# Substitutions in a minibinder against a bacterial RidA family protein

Target, a bacterial RidA family protein: MTIEGPRSILVSGAPRPIGAYSQAVVTAPGARLVFTAGQIGLDPKTGEVVPGGVGEETGQALRNVAAVLAGASLSLADVVKATVFLADMGDFQAMNEVYGRHFPESPPARSTIAAAGLPRGARVEIEVVAAAPGA

Starting binder, 76 residues: SREYYRRKYEKALAHFEKFLKEYRAEKAKDPNSAKARDLRDVLLDKIVTIAKYLLYFLDDEEKRRAIVASLAEQIA

Predicted complex (target, then binder):
């Protein structure tokens, strides 16, 4: 069987995931990688951070990531690693509820940390690595 | 392989149908809710994913376009 896309890793020797992430993701040999800049919940039409709190900002940040990936003919399904920066770790559950809807059962590997501050006073910033089959 | 992308398509379609049901239920409750808008965004991204997978295993362009159009119509 030829492995043509990314594969999630689950091992018993590490803590079992308790959320929307994989312990690790292995790319196919020769995969082309796309690294995005971090995205905050900035509405591309208005240039302003969307109102409504961290949930709304998470949705918009992921939409912005998806738009960037579409420029490389990829979608959120191709994401292998995500890094989520929060203004406040207390926002984790609200962020995670929205985030989890955007990723299938084999979610990317993920790190989530609280930062001292984010651009434009944003509540969340997300950057990803996506993988596609090589040429 | 073509079979790999066929399986990916089938899984993506199953997820689309699950989220579509959830979207329709949420829209019926509150058509302007943030959750409904978010679910619509999820569905739109899954259509992009499905269209991509179809390219790898389904050579008939007219059939690919019909599938994608049908999915888009379901979330309109």
């Amino acid at each position: 069987m030829t492995i043509e896309g990314p594969r999630s890793i689950l091992v018993s020797g590490a803590p079992r995931p308790i959320g929307a992430y994989s312990q690790a993701v292995v790319t196919a040999p020769g995969a082309r990688l796309v690294f995005t800049a971090g995205q905050i919940g900035l509405d591309p039409k208005t240039g302003e951070v969307v109102p409504g709190g961290v949930g709304e900002e998470t949705g918009q940040a992921l939409r912005n990531v998806a738009a960037v990936l579409a420029g490389a003919s990829l979608s959120l399904a191709d994401v292998v690693k995500a890094t989520v920066f929060l203004a406040d770790m207390g926002d984790f559950q609200a962020m995670n509820e929205v985030y989890g809807r955007h990723f299938p059962e084999s979610p990317p590997a993920r790190s989530t940390i609280a930062a001292a501050g984010l651009p434009r006073g944003a509540r969340v910033e997300i950057e990803v690595v996506a993988a596609a089959p090589g040429a | 392989s073509r079979e790999y992308y066929r399986r990916k398509y089938e899984k993506a379609l199953a997820h689309f149908e699950k989220f579509l049901k959830e979207y329709r239920a949420e829209k019926a409750k509150d058509p302007n809710s943030a959750k409904a808008r978010d679910l619509r965004d999820v569905l739109l991204d899954k259509i992009v994913t499905i269209a991509k997978y179809l390219l790898y295993f389904l050579d008939d362009e007219e059939k690919r376009r019909a599938i994608v159009a049908s999915l888009a119509e379901q979330i309109a």

In the starting model, binder helix 2 lay across a site that included the target's helical residues Glu56, Arg63, Leu76, Asp78, Arg101 and His102. Binder helix 1 reached target loops at Gly5 and Pro104. All structures and binding changes described here were computed, not observed experimentally.

Each variant was built on the incumbent, the best design up to that point.

## Loop contacts and the face of helix 2

Applied to the starting design, K11E was predicted to be binding-neutral. Binder Lys11 had only grazed target Glu105, and the glutamate made no lasting contact. So marginal a position apparently tolerated a charge reversal. The substitution was not kept.

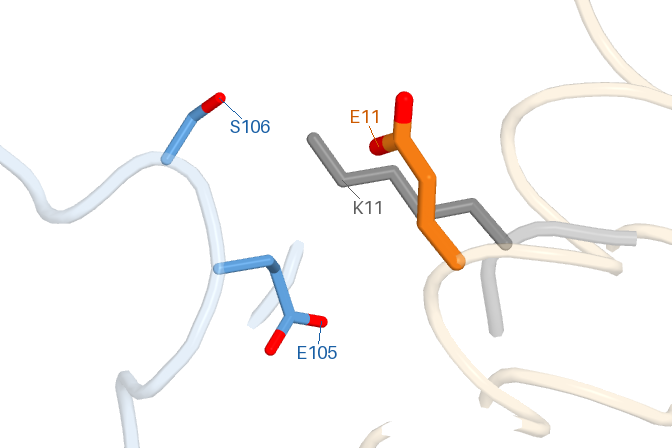
K11E beside target Glu105 and Ser106, with the old side chain gray, the new one orange and target residues blue. Only one of the repeated predictions is pictured each time, with dashes for its possible hydrogen bonds; a bond that most other predictions lack is treated as absent in the text.

Y4K with L39T likely disfavored complex formation. Binder Tyr4 had rested against target Gly5, while binder Leu39 had brushed target Arg101. The variant could not be placed reliably on the target. Losing a flat ring over the exposed glycine backbone may have hurt, as may threonine's poorer fit in a helix, but the effects could not be separated.

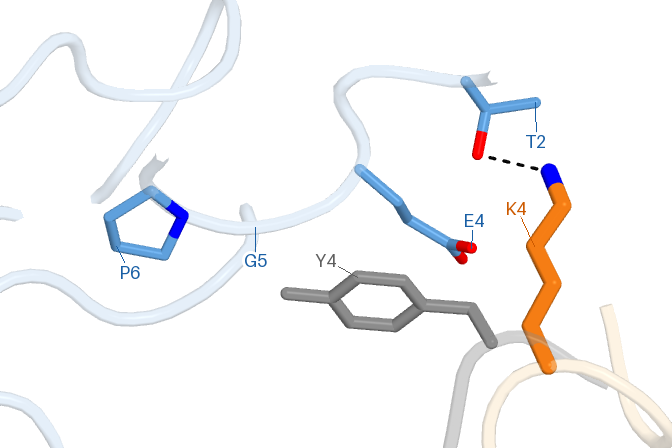
Y4K near target Thr2, Glu4, Gly5 and Pro6.

Computationally, the binder carrying D45E bound comparably to the incumbent. Like Asp45, the binder's new glutamate lay against target Leu76 and hydrogen-bonded to its backbone. The extra methylene seemed to fit without adding anything, and aspartate stayed.

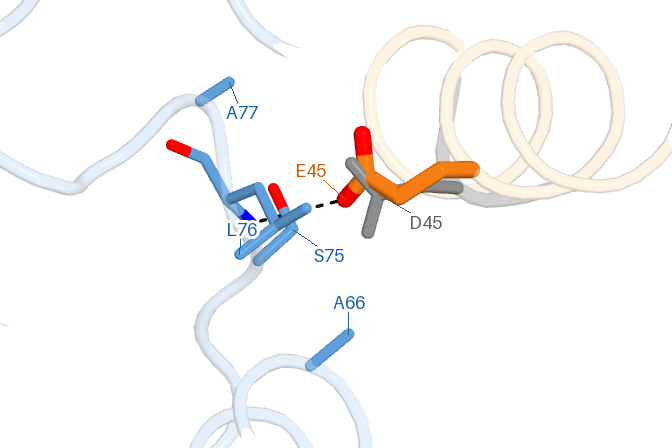
D45E with target Ala66, Ser75, Leu76 and Ala77.

Carrying D38F, the binder was impaired in predicted binding. Binder Asp38 had formed a salt bridge with target Arg101 and had both touched and hydrogen-bonded to target His102. No dependable arrangement emerged with phenylalanine, which cannot make those polar bonds and whose rigid ring may have been too bulky here.

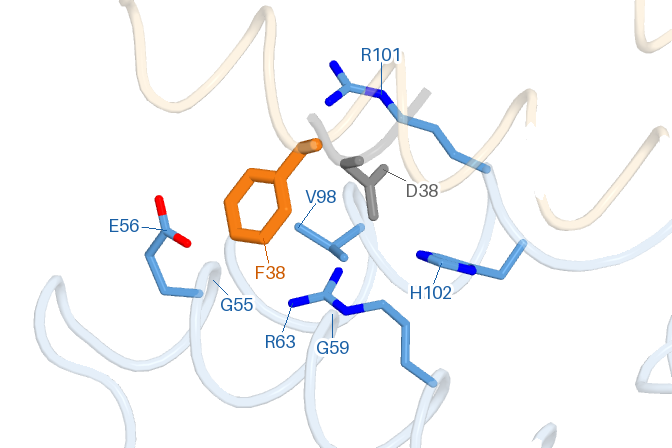
D38F among target residues including Glu56, Arg63, Val98, Arg101 and His102.

Modelled binding under A34K was impaired. Binder Ala34 had been just within reach of target Glu56. A lysine might have paired with that acid, but the complex became uncertain and left no contacts to explain the loss. The starting design remained the incumbent.

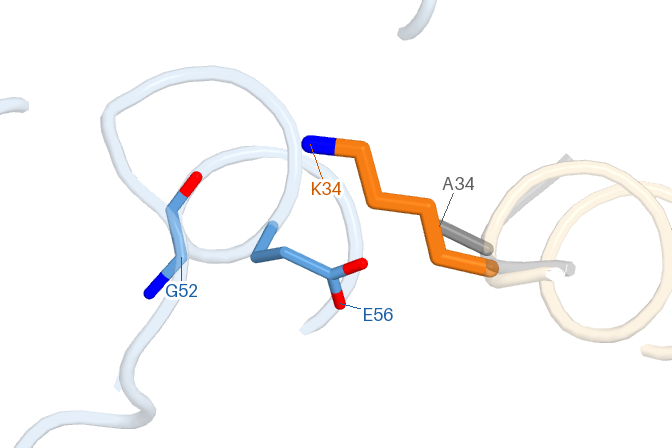
A34K near target Gly52 and Glu56.

## Around target Ser73, Arg101 and Pro104

Applied together, H15Y and K52L favored predicted binding, and this variant became the incumbent. Binder His15 had contacted target Pro104, and the larger tyrosine extended that contact to Glu105. Binder position 52 exchanged a salt bridge with target Asp78 for packing against target Ser73 and Leu74. Elsewhere, binder Asp38 gained contact with target Val98 and lost its hydrogen bond to His102. Broader packing may have outweighed the lost polar bonds, though neither substitution could be credited alone.

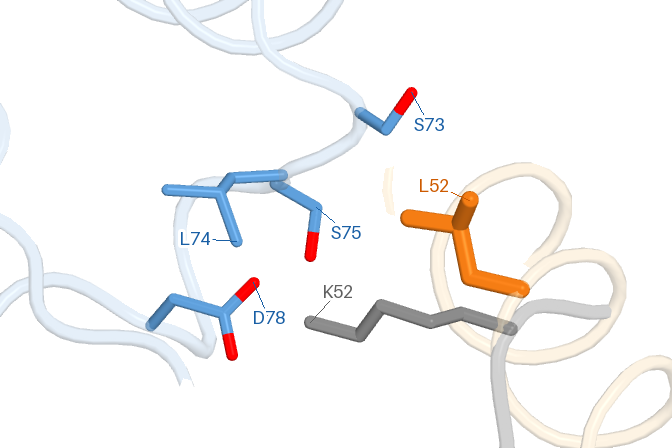
K52L with target Ser73, Leu74, Ser75 and Asp78.

D38L favored complex formation in the model and was carried forward. Binder Asp38 had touched target Val98 and paired with Arg101, whereas leucine nestled against both. Target Arg101 found a new salt-bridge partner in binder Glu22, and binder Lys8 gained a hydrogen bond to the backbone of target Ala77 and a salt bridge with Asp78. Binder Asp45 and Leu52 loosened their packing.

An arginine offers a hydrocarbon stalk as well as a charged tip. Leucine plausibly suited the nonpolar surface of that stalk and the nearby valine, in a space that phenylalanine, tried on the earlier design, may have overfilled.

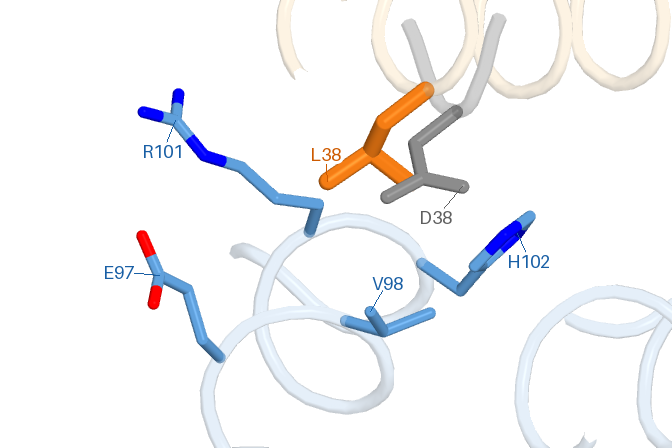
D38L with target Glu97, Val98, Arg101 and His102.

Computationally, the binder carrying F19Y and V42D bound far less favorably than the incumbent. Binder Phe19 had leaned on target Pro104, and binder Val42 on target Arg101 and His102. The variant had no trustworthy binding geometry. Burying a carboxylate in place of valine could carry a large cost in lost hydration, although the added tyrosine hydroxyl may also have contributed.

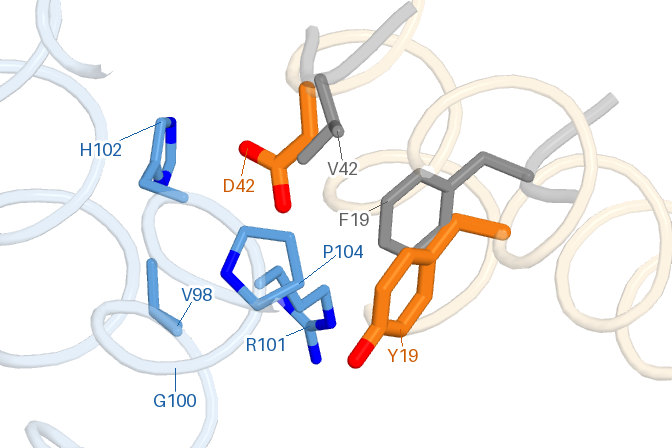
V42D and F19Y with target Val98, Gly100, Arg101, His102 and Pro104.

Carrying Y15P and D45N, the binder was essentially unchanged in predicted binding, and neither was kept. Binder Tyr15 had covered target Pro104 and Glu105 and hydrogen-bonded to the latter; proline retained only the Glu105 packing. Binder Asp45 had skimmed target Ala66 and Leu76, while asparagine settled against Leu76 and hydrogen-bonded to target His102.

Binder Lys8 lost its bonds, but binder Lys46 paired with target Glu105, binder Leu52 regained target Ser73, and binder Thr49 shifted from target Ser75 to Ala77. Gains may have offset losses, despite proline's tendency to disrupt helices.

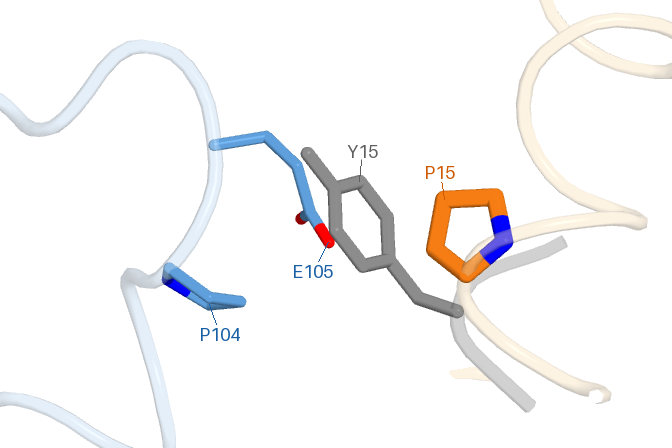
Y15P beside target Pro104 and Glu105.

Predicted binding under K11A and F19G was impaired. Binder position 11 had no stable contact before or after, while glycine removed binder Phe19's contact with target Pro104. Binder Leu39 moved against target Arg101, but binder Lys8 lost its bonds and binder Tyr53 lost a hydrogen bond to target Ser75. Glycine may have cost both packing and helix stability, though it was not tested alone.

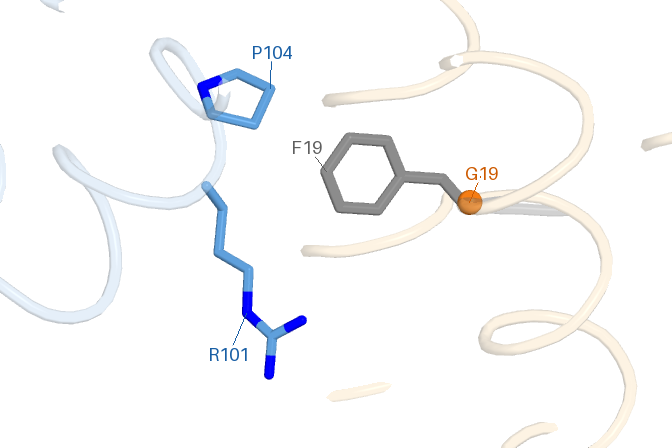
F19G near target Arg101 and Pro104.

Applied to the incumbent, L52F disfavored computed binding. Binder Leu52 had only lightly met target Ser73, Leu74 and Ser75. Phenylalanine made fuller contact with target Ala70 and Ser73, and binder Asp45 returned to target Leu76. However, the binder's Lys8 bonds and its Tyr53 hydrogen bond to target Ser75 disappeared. The ring seemed to gain local packing at the expense of neighboring polar contacts.

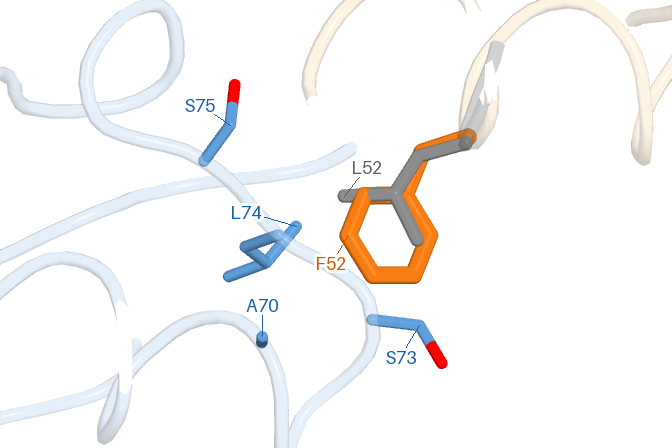
L52F with target Ala70, Ser73, Leu74 and Ser75.

K11R with K35H was predicted to disfavor complex formation. Unlike the lysine, binder Arg11 lay against target Glu105 and formed a salt bridge. Binder His35 made no persistent contact, but it removed the positive charge that Lys35 had held near target Arg101. These local changes looked helpful and did not explain the outcome. The cost may have arisen elsewhere, as binder Lys8 and Tyr53 lost their hydrogen bonds to target Ala77 and Ser75, respectively.

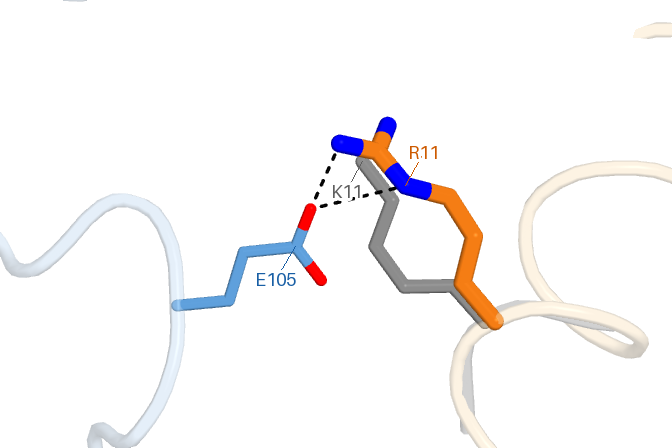
K11R beside target Glu105.

Computationally, the binder carrying L38Q and L39D bound much less favorably than the incumbent. Binder Leu38 had sat against target Val98 and Arg101, with binder Leu39 at the arginine's edge. No credible docked structure resulted. Making both leucines polar probably stripped a nonpolar patch from helix 2, though each substitution's share was unresolved.

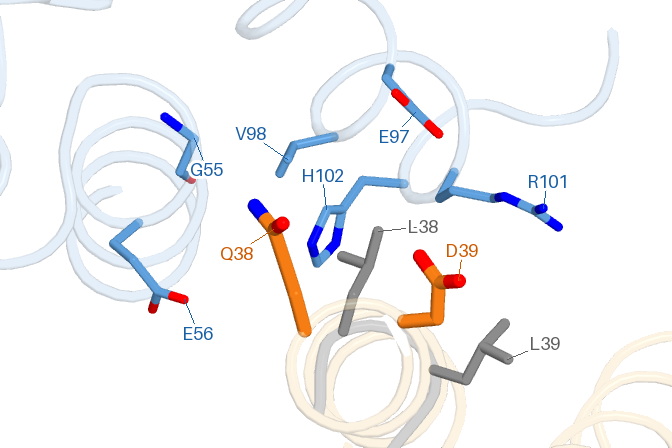
L38Q and L39D laid onto the earlier design's pose, near target residues including Glu56, Val98, Arg101 and His102.

Carrying V42W, the binder was severely impaired in predicted binding. The compact binder Val42 had fitted against target Arg101 and His102, and with tryptophan the model could not settle on a complex. This suggested a tightly enclosed position, where a large ring would hold the helix off the target.

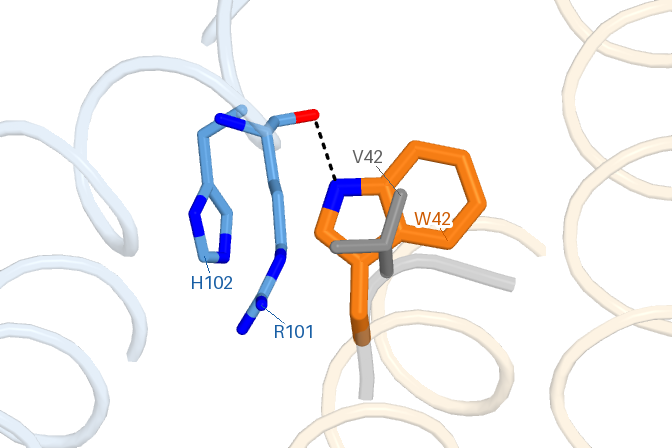
V42W with target Arg101 and His102.

## Helix 1 and the target's C-terminal end

Predicted binding under Y5W was greatly improved, and the variant became the incumbent. Binder Tyr5 had scarcely reached target Pro133, whereas tryptophan spread across target Leu74, Ala132 and Pro133. The larger indole apparently covered a nonpolar patch that tyrosine had left mostly open, without displacing other contacts.

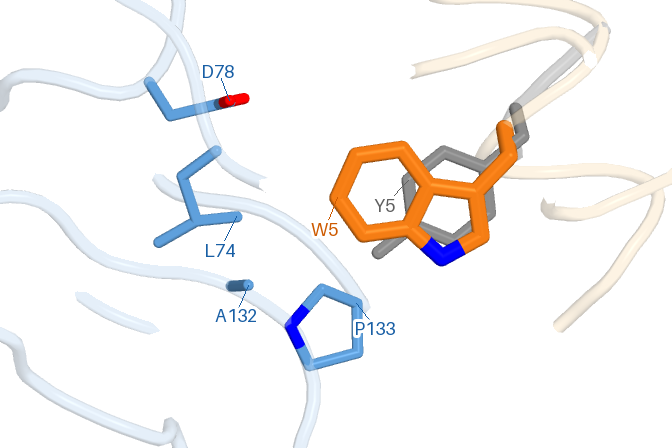
Y5W with target Leu74, Asp78, Ala132 and Pro133.

Applied to this incumbent, K27R was binding-neutral in the model and was not kept. Neither side chain at this helix 1 position engaged the target steadily, and the charge was conserved, consistent with the lack of effect.

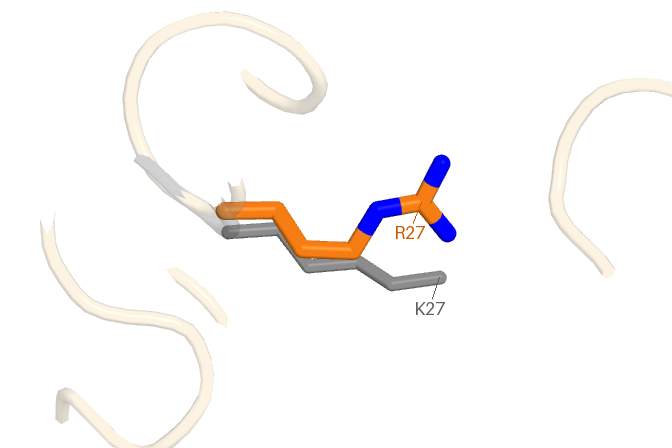
K27R, with no target residue close enough to be drawn.

## Helix 2 near target Glu56 and Arg63

Y15M with L38Y likely disfavored complex formation. Binder Met15 preserved the packing against target Pro104 and Glu105 but lacked tyrosine's hydrogen bond. Binder Tyr38 kept contact with target Val98, reached Gly55 and hydrogen-bonded to Glu56, but gave up leucine's contact with target Arg101. That arginine also lost its salt bridge with binder Glu22. A poor aromatic fit at position 38 would agree with D38F, although the methionine could have contributed.

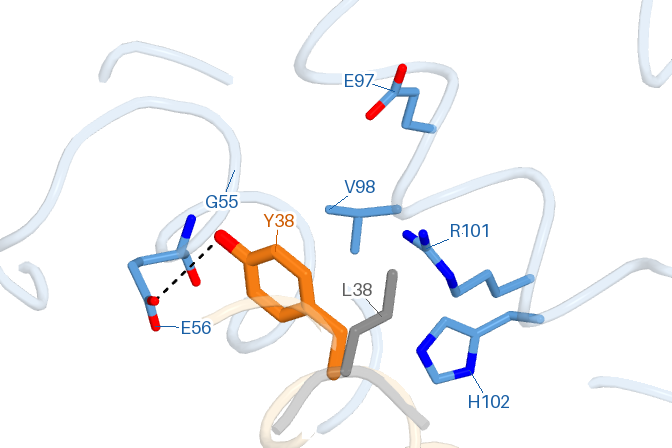
L38Y among target residues including Gly55, Glu56, Val98 and Arg101.

Computationally, the binder carrying R40L bound comparably to the incumbent. Binder position 40 held no lasting target contact with either side chain. Neighboring binder Asp41 gained packing against target Arg63 without evident benefit, and the substitution was not kept.

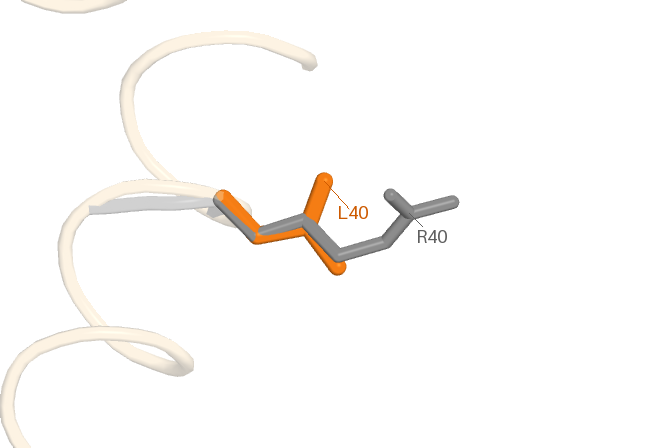
R40L, with no target residue near enough to be shown.

## The whole interface

The best design carried Y5W, H15Y, D38L and K52L. It had a confidently modelled interface and was predicted to bind far better than the starting binder.

Final binder: SREYWRRKYEKALAYFEKFLKEYRAEKAKDPNSAKARLLRDVLLDKIVTIALYLLYFLDDEEKRRAIVASLAEQIA

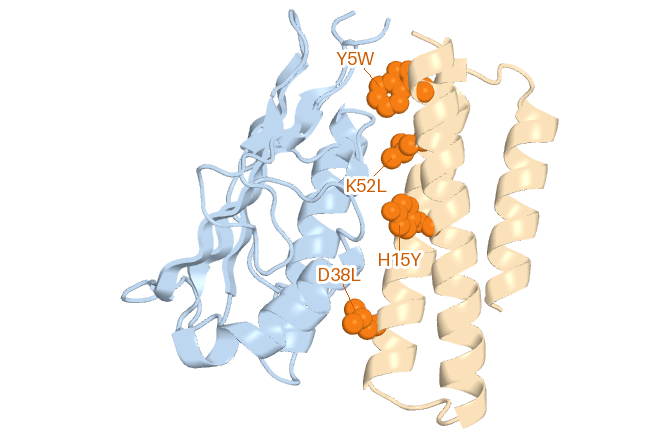
The final complex, with the target pale blue, the binder pale orange and the side chains that differ from the start as orange spheres.

The predictions favored nonpolar side chains sized to their sites. These were tryptophan at binder position 5, over target Leu74, Ala132 and Pro133; leucine at 38, against target Val98 and Arg101; and a compact valine at 42, against target Arg101 and His102. Binder Tyr15 and Leu52 were favored as a pair, the leucine finally resting on target Ala70 and the tyrosine joining binder Phe19 at target Pro104.

Polar contacts surrounded this packing. Binder Lys8, Glu22, Arg37 and Asp41 complemented target Asp78, Arg101, Glu56 and Arg63, respectively, and binder Tyr53 hydrogen-bonded to target Ser75 and Asp78. These binder residues were never substituted, so their value was inferred from the structures.

The predictions argued against aromatic rings at binder positions 38, 42 and 52, and against lysine at 34. They also disfavored paired substitutions that made 38, 39 or 42 polar, or removed the ring at 4 or 19. Overall, they favored covering open nonpolar surface on the target while keeping the surrounding hydrogen bonds and salt bridges intact or replacing those lost.